A phenylalanine, set in a loop between a proline and an alanine, was the most distinctive residue of this site on a metallophosphoesterase from Bosea. The site also took in helices bearing acidic side chains and a second loop with a tryptophan.

Target sequence: MSKIWFTADTHFMHANVIKYCKRPFASADDMDAHMIEAWNAVVGKNDLVFHLGDFAISRDPRTVRRIFSQLNGSKHLTPGNHDAAATLALPWAKTDQIQFKTVDGLQIVMSHYAMRVWPGQHYGAIQLYGHSHGNLAATRNSIDVGVDCWGFAPVSIEDIRLRLAEAAEPAIEEPRGGLTVR

Starting design, a 74-residue minibinder: RLRFEVKNARTRRRVTDPAFRVTEVRASGDGTLDVTLANGVVVRFDLILALRRKVPLQPFMYEGRSYYLRAERV

All structures and outcomes here were model predictions, so experiments might show different effects on binding. Each variant was made from, and compared with, the best design so far, called the working design. Substitutions always refer to the binder.

## Position 7

The substitution p.Lys7Arg replaced a first-strand lysine that had no steady contact with the target. The modelled interface improved greatly, and this variant became the working design.

Arginine made no steady contact either. Elsewhere, binder Leu57 picked up target Ala38 and binder Ile48 lost target Arg163, but these shifts did not explain so large a gain.

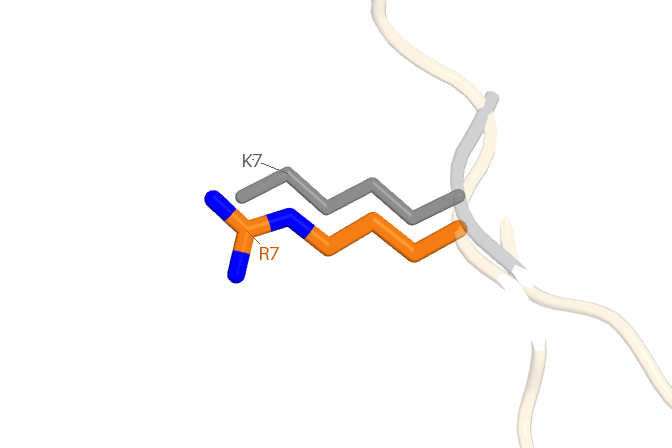
The site of p.Lys7Arg, with no target residue near enough to draw; close-ups show old side chains in gray, new ones in orange and target residues in blue. Each close-up shows one of several predicted models, with close polar atoms joined by dashes; the text follows the consensus of the predictions, so the two can differ.

## Positions 66 and 68

This variant combined p.Ser66Val and p.Tyr68Arg. The serine had hydrogen-bonded to target Asp30 and the backbone of Ala26, while the tyrosine had rested against target His34 and Glu37, hydrogen-bonding to the latter. The pair was computed to be strongly unfavorable and was dropped.

Valine lay against target Phe25 and Ala26, and arginine formed a hydrogen bond with His34 and a salt bridge with Glu37. Losing the serine's bonds was a plausible cost, though this variant could not separate the two changes.

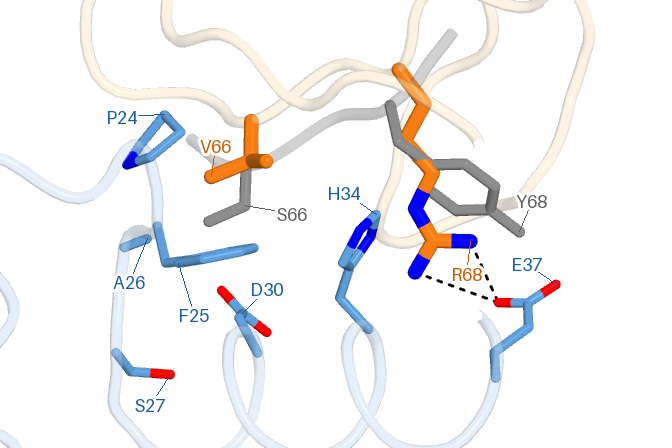
The substitutions p.Ser66Val and p.Tyr68Arg near target Phe25, Ala26, Asp30, His34 and Glu37.

## Position 66 alone

With p.Ser66Ala, the binder gave up only the hydroxyl that had bonded to target Ala26 and Asp30. The variant scored far below the working design and was discarded.

The model could no longer place the binder with confidence. This suggested that the hydroxyl, linking a backbone group and a carboxylate at close range, helped fix the binder's position.

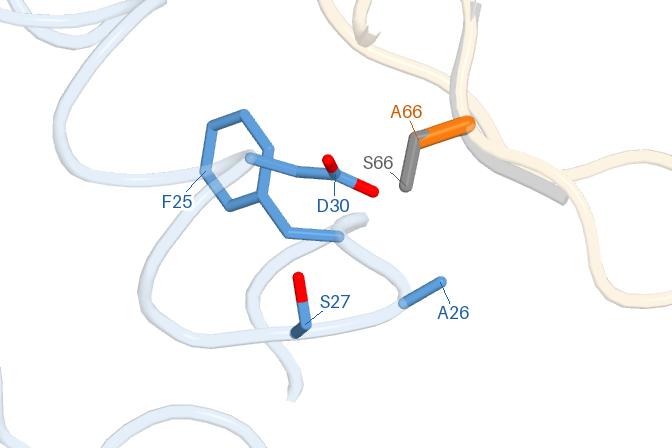
The p.Ser66Ala variant overlaid on the earlier design's pose, beside target Phe25, Ala26, Ser27 and Asp30.

## Position 68 alone

On its own, p.Tyr68Arg replaced the ring that had contacted target His34 and Glu37. The predicted effect was negative, so tyrosine stayed.

Arginine touched target Phe25, hydrogen-bonded to His34 and formed a salt bridge with Asp30, while binder Arg12, Arg53 and Leu57 lost contacts. Even near acidic residues, a flexible positive side chain apparently fitted less well than a rigid ring with a hydroxyl.

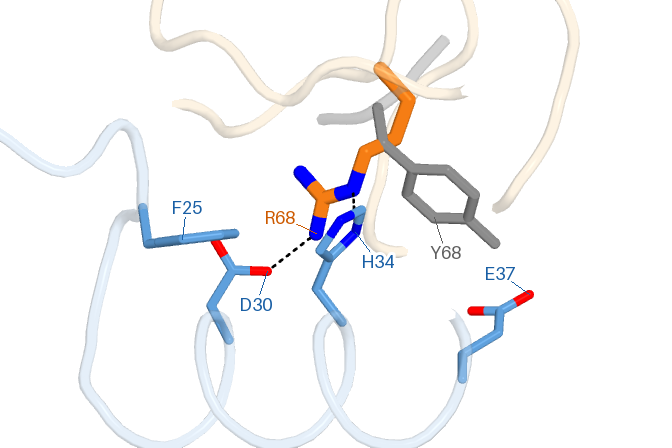
The substitution p.Tyr68Arg among target Phe25, Asp30, His34 and Glu37.

## Positions 50 and 56

The substitutions p.Ala50Val and p.Pro56Val changed a helix residue and a strand residue, neither in steady contact with the target. The variant scored above the working design and replaced it.

Neither valine engaged the target. Binder Ile48, Leu49 and Arg52 gained contacts with target Arg163, Asp159 and Glu158, respectively, while binder Arg53 and Leu57 lost some. The binder's helix may have settled differently, but neither substitution could be credited alone.

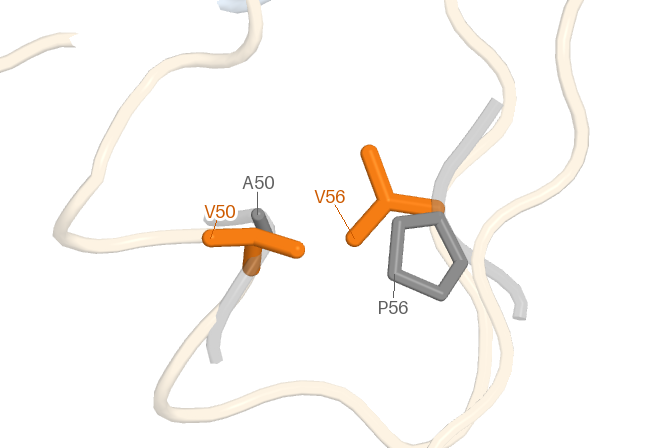
The sites of p.Ala50Val and p.Pro56Val, with no target residue close enough to show.

## Positions 61, 66 and 68

Here p.Met61Gln accompanied p.Ser66Ala and p.Tyr68Phe. Methionine had covered target Pro24, Phe25 and Ala26, and the serine and tyrosine hydroxyls had bonded to target Ala26, Asp30 and Glu37. The modelled interface deteriorated sharply, and none was kept.

Glutamine hydrogen-bonded to the target's Phe25 backbone but left Pro24. Alanine only grazed the serine's partners, and phenylalanine held no steady contact. Since p.Ser66Ala had been so costly alone, it could have accounted for much of the loss.

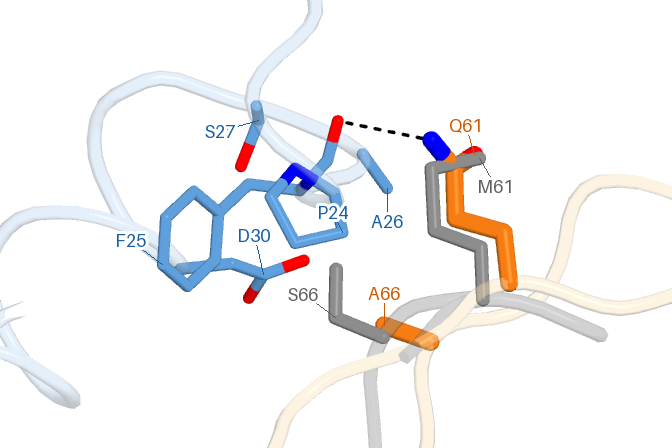
The substitutions p.Met61Gln and p.Ser66Ala beside target Pro24, Phe25, Ala26 and Asp30.

## Positions 7 and 12

This variant paired the reversion p.Arg7Lys with p.Arg12Met. Arg7 had by now come to brush target Glu37, and Arg12 lay against it. The predicted effect was neutral, and the working design stood.

Lysine made no steady contact, methionine touched target Ala33 and Glu37, and binder Arg10 gained a salt bridge to target Asp29. Given the earlier gain from Arg7, opposing effects might have cancelled, but this remained untested.

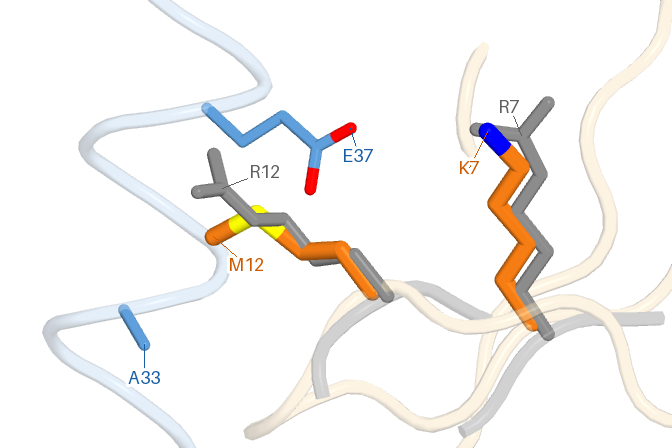
The substitutions p.Arg12Met and p.Arg7Lys, with target Ala33 and Glu37.

## Positions 53 and 66

The substitutions p.Arg53Lys and p.Ser66Asp came together. The arginine had touched target Val42, hydrogen-bonded to the Pro154 backbone and formed a salt bridge with Asp159; the serine had bonded to target Ala26 and Asp30. The pair was expected to hurt badly and was rejected.

No reliable pose emerged. Aspartate probably repelled target Asp30, and lysine offers fewer hydrogen-bond donors than arginine, but their separate costs were unknown.

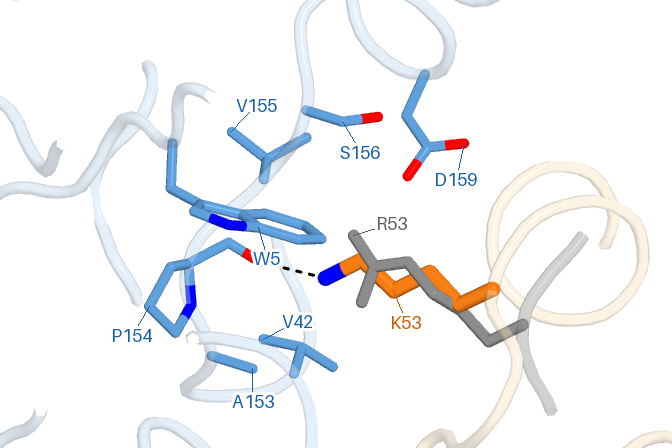
The substitution p.Arg53Lys near target Val42, Pro154 and Asp159.

## Positions 11, 28 and 48

This variant carried p.Thr11Ser, p.Ser28Thr and p.Ile48Ser. Of the old residues, only the isoleucine had steadily touched the target, at Leu162 and Arg163. The combination was computed to be favorable and became the working design.

None of the new residues held a steady contact, while binder Arg10 settled against target Asp29 and Asp30. The isoleucine's packing thus seemed dispensable, although the source of the gain was unclear.

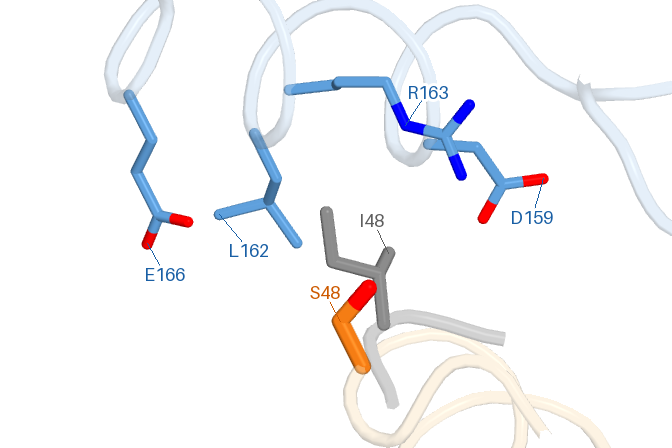
The substitution p.Ile48Ser near target Asp159, Leu162, Arg163 and Glu166.

## Phenylalanine at position 10

The substitution p.Arg10Phe replaced a loop arginine that had formed salt bridges with target Asp29 and Asp30. The variant scored level with the working design and was not adopted.

The ring still lay against both aspartates. Salt bridges exposed to water often yield little net benefit, which might explain why losing them went unpenalized.

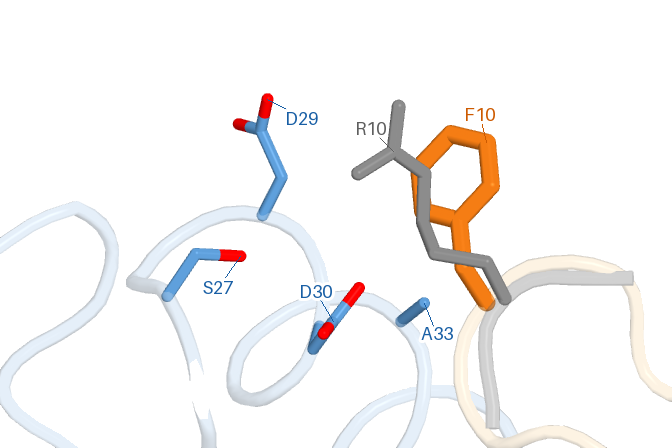
The substitution p.Arg10Phe beside target Asp29, Asp30 and Ala33.

## Leucine at position 10

With p.Arg10Leu, an aliphatic side chain replaced the same partner of target Asp29 and Asp30. The modelled interface was essentially unchanged in quality, and arginine remained.

Leucine only skimmed those aspartates and target Ala33. Neither charge nor close packing appeared necessary here.

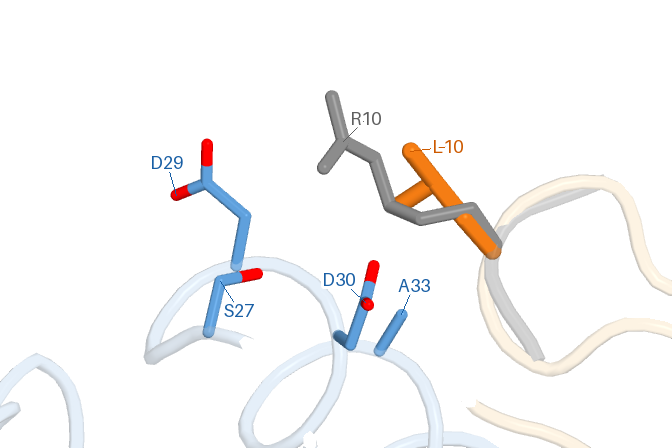
The substitution p.Arg10Leu beside target Asp29, Asp30 and Ala33.

## Positions 59 and 68

In this variant, p.Pro59Gly joined p.Tyr68Arg. The proline had nestled among target Pro24, Phe25, His34 and Phe152, and the tyrosine had contacted target His34 and Glu37. The predicted effect was strongly negative, and both were discarded.

The binder's placement became uncertain. Because p.Tyr68Arg alone had cost less in an earlier design, glycine probably added damage by vacating the aromatic cluster and loosening the backbone.

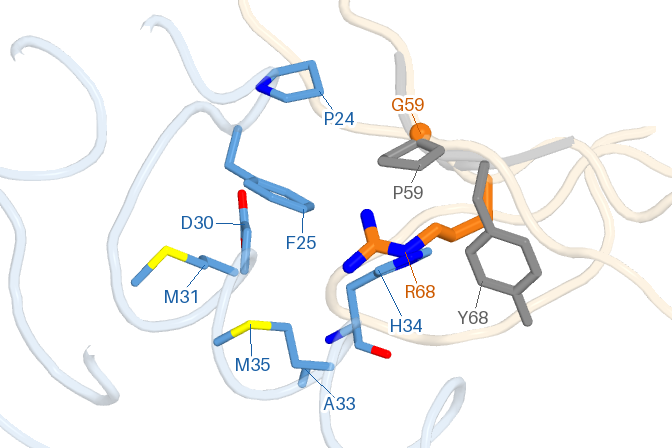
The variant with p.Pro59Gly and p.Tyr68Arg overlaid on the earlier design's pose, near target Pro24, Phe25, Asp30 and His34.

## Positions 59, 61 and 65

The substitutions were p.Pro59Leu, p.Met61Pro and p.Arg65Gln. Proline and methionine had shared target Pro24 and Phe25, while the arginine had scarcely reached target Ala26. The set was computed to be highly unfavorable and was not retained.

The model found no convincing arrangement. Leucine may have fitted the proline's niche poorly, or the new proline may have disrupted its strand; the variant could not distinguish these causes.

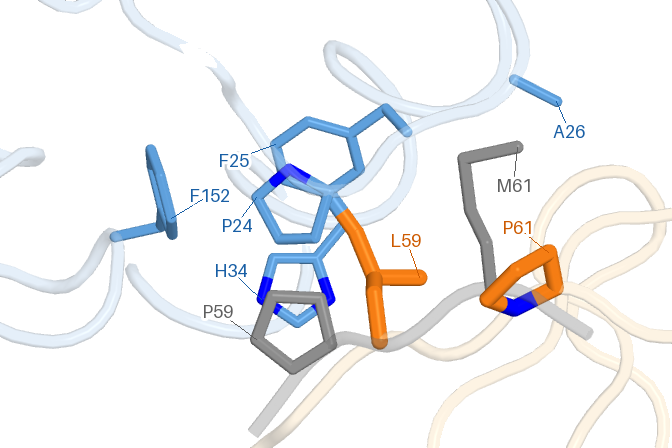
The substitutions p.Pro59Leu and p.Met61Pro near target Pro24, Phe25, Ala26, His34 and Phe152.

## Position 49

The substitution p.Leu49Asn changed a helix residue that had leaned on target Trp150 and Asp159. It was expected to hurt, so leucine stayed.

Asparagine lost the tryptophan and only brushed Asp159, and binder Tyr68 lost its packing against target Glu37. A polar amide was probably a poor substitute for a nonpolar surface against the indole ring.

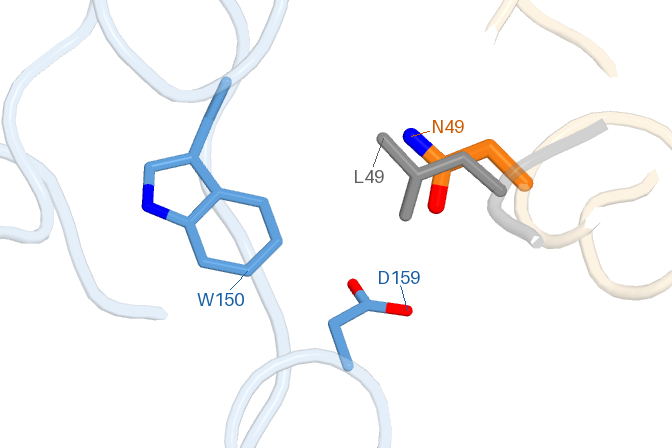
The substitution p.Leu49Asn with target Trp150 and Asp159.

## Position 61

With p.Met61Ala, the side chain spanning target Pro24, Phe25 and Ala26 shrank to a methyl group. The variant scored below the working design and was set aside.

Alanine made only glancing contact with Pro24 and Phe25, suggesting that covering this loop took a longer nonpolar side chain.

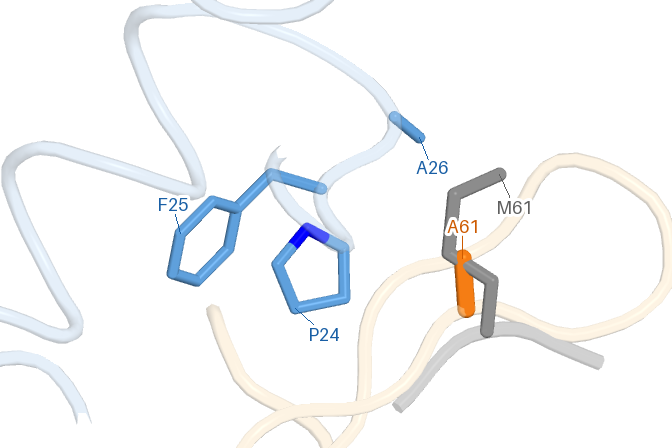
The substitution p.Met61Ala beside target Pro24, Phe25 and Ala26.

## Positions 7, 57 and 60

This variant combined p.Arg7Ala, p.Leu57Ile and p.Phe60Ile. The leucine had rested on target Glu37 and Ala38, while the arginine and phenylalanine had grazed target Glu37 and Pro24, respectively. The modelled interface deteriorated greatly, and the working design stood.

Ala7 made no steady contact, Ile57 added target His34, and Ile60 still grazed Pro24. Binder Tyr68 lost its hydrogen bond to target Glu37. That loss or the removal of Arg7 may have contributed, but no cause was isolated.

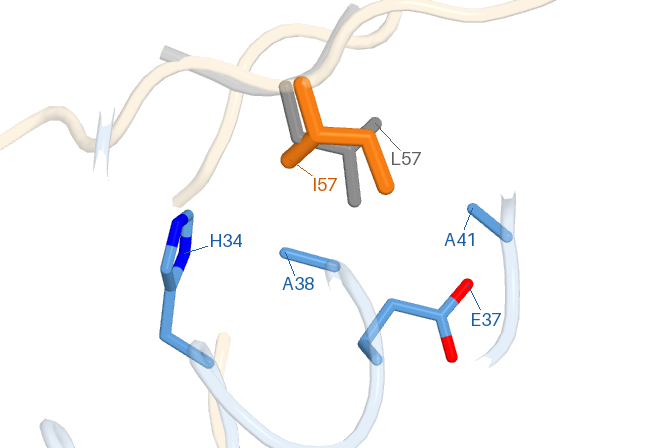
The substitution p.Leu57Ile among target His34, Glu37, Ala38 and Ala41.

## What the predictions favored

The best design carried p.Lys7Arg, p.Thr11Ser, p.Ser28Thr, p.Ile48Ser, p.Ala50Val and p.Pro56Val. It scored far above the start, with a confidently predicted interface.

Final sequence: RLRFEVRNARSRRRVTDPAFRVTEVRATGDGTLDVTLANGVVVRFDLSLVLRRKVVLQPFMYEGRSYYLRAERV

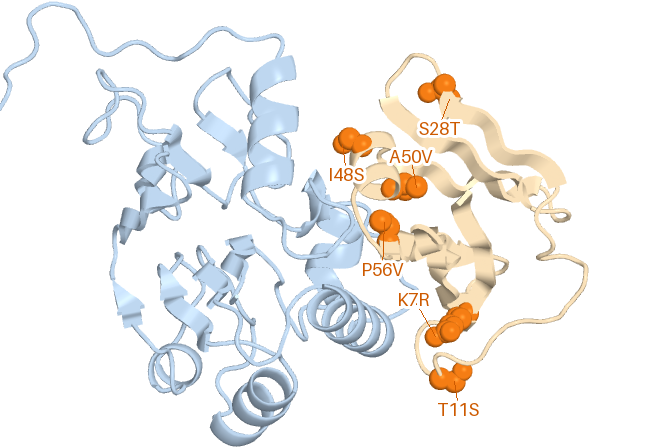
The final complex, with the target in pale blue, the binder in pale orange and side chains that differ from the start as orange spheres.

The predicted gains came from residues that made little or no contact in the final design, while the main contacts were retained. Around the target's Phe25 loop, the predictions favored a small hydroxyl at binder position 66 for Ala26 and Asp30, a long nonpolar side chain at 61, and tyrosine at 68 for His34 and Glu37. They also favored a hydrophobic residue at 49 against target Trp150. Single substitutions supported each of these preferences.

Binder Pro59 in the aromatic cluster, Leu57 on target Ala38 and Arg53 at target Asp159 looked worth keeping, though they were changed only in combinations. Binder Asp46 and Arg52 formed salt bridges with target Arg163 and Asp159 but were never tested. Arginine was favored at 7 for unclear reasons, whereas position 10 tolerated nonpolar replacements.

The predictions argued against removing the hydroxyl at 66, trimming 61 to alanine, placing a polar amide at 49, or trading the tyrosine at 68 for arginine merely because the nearby target surface was acidic.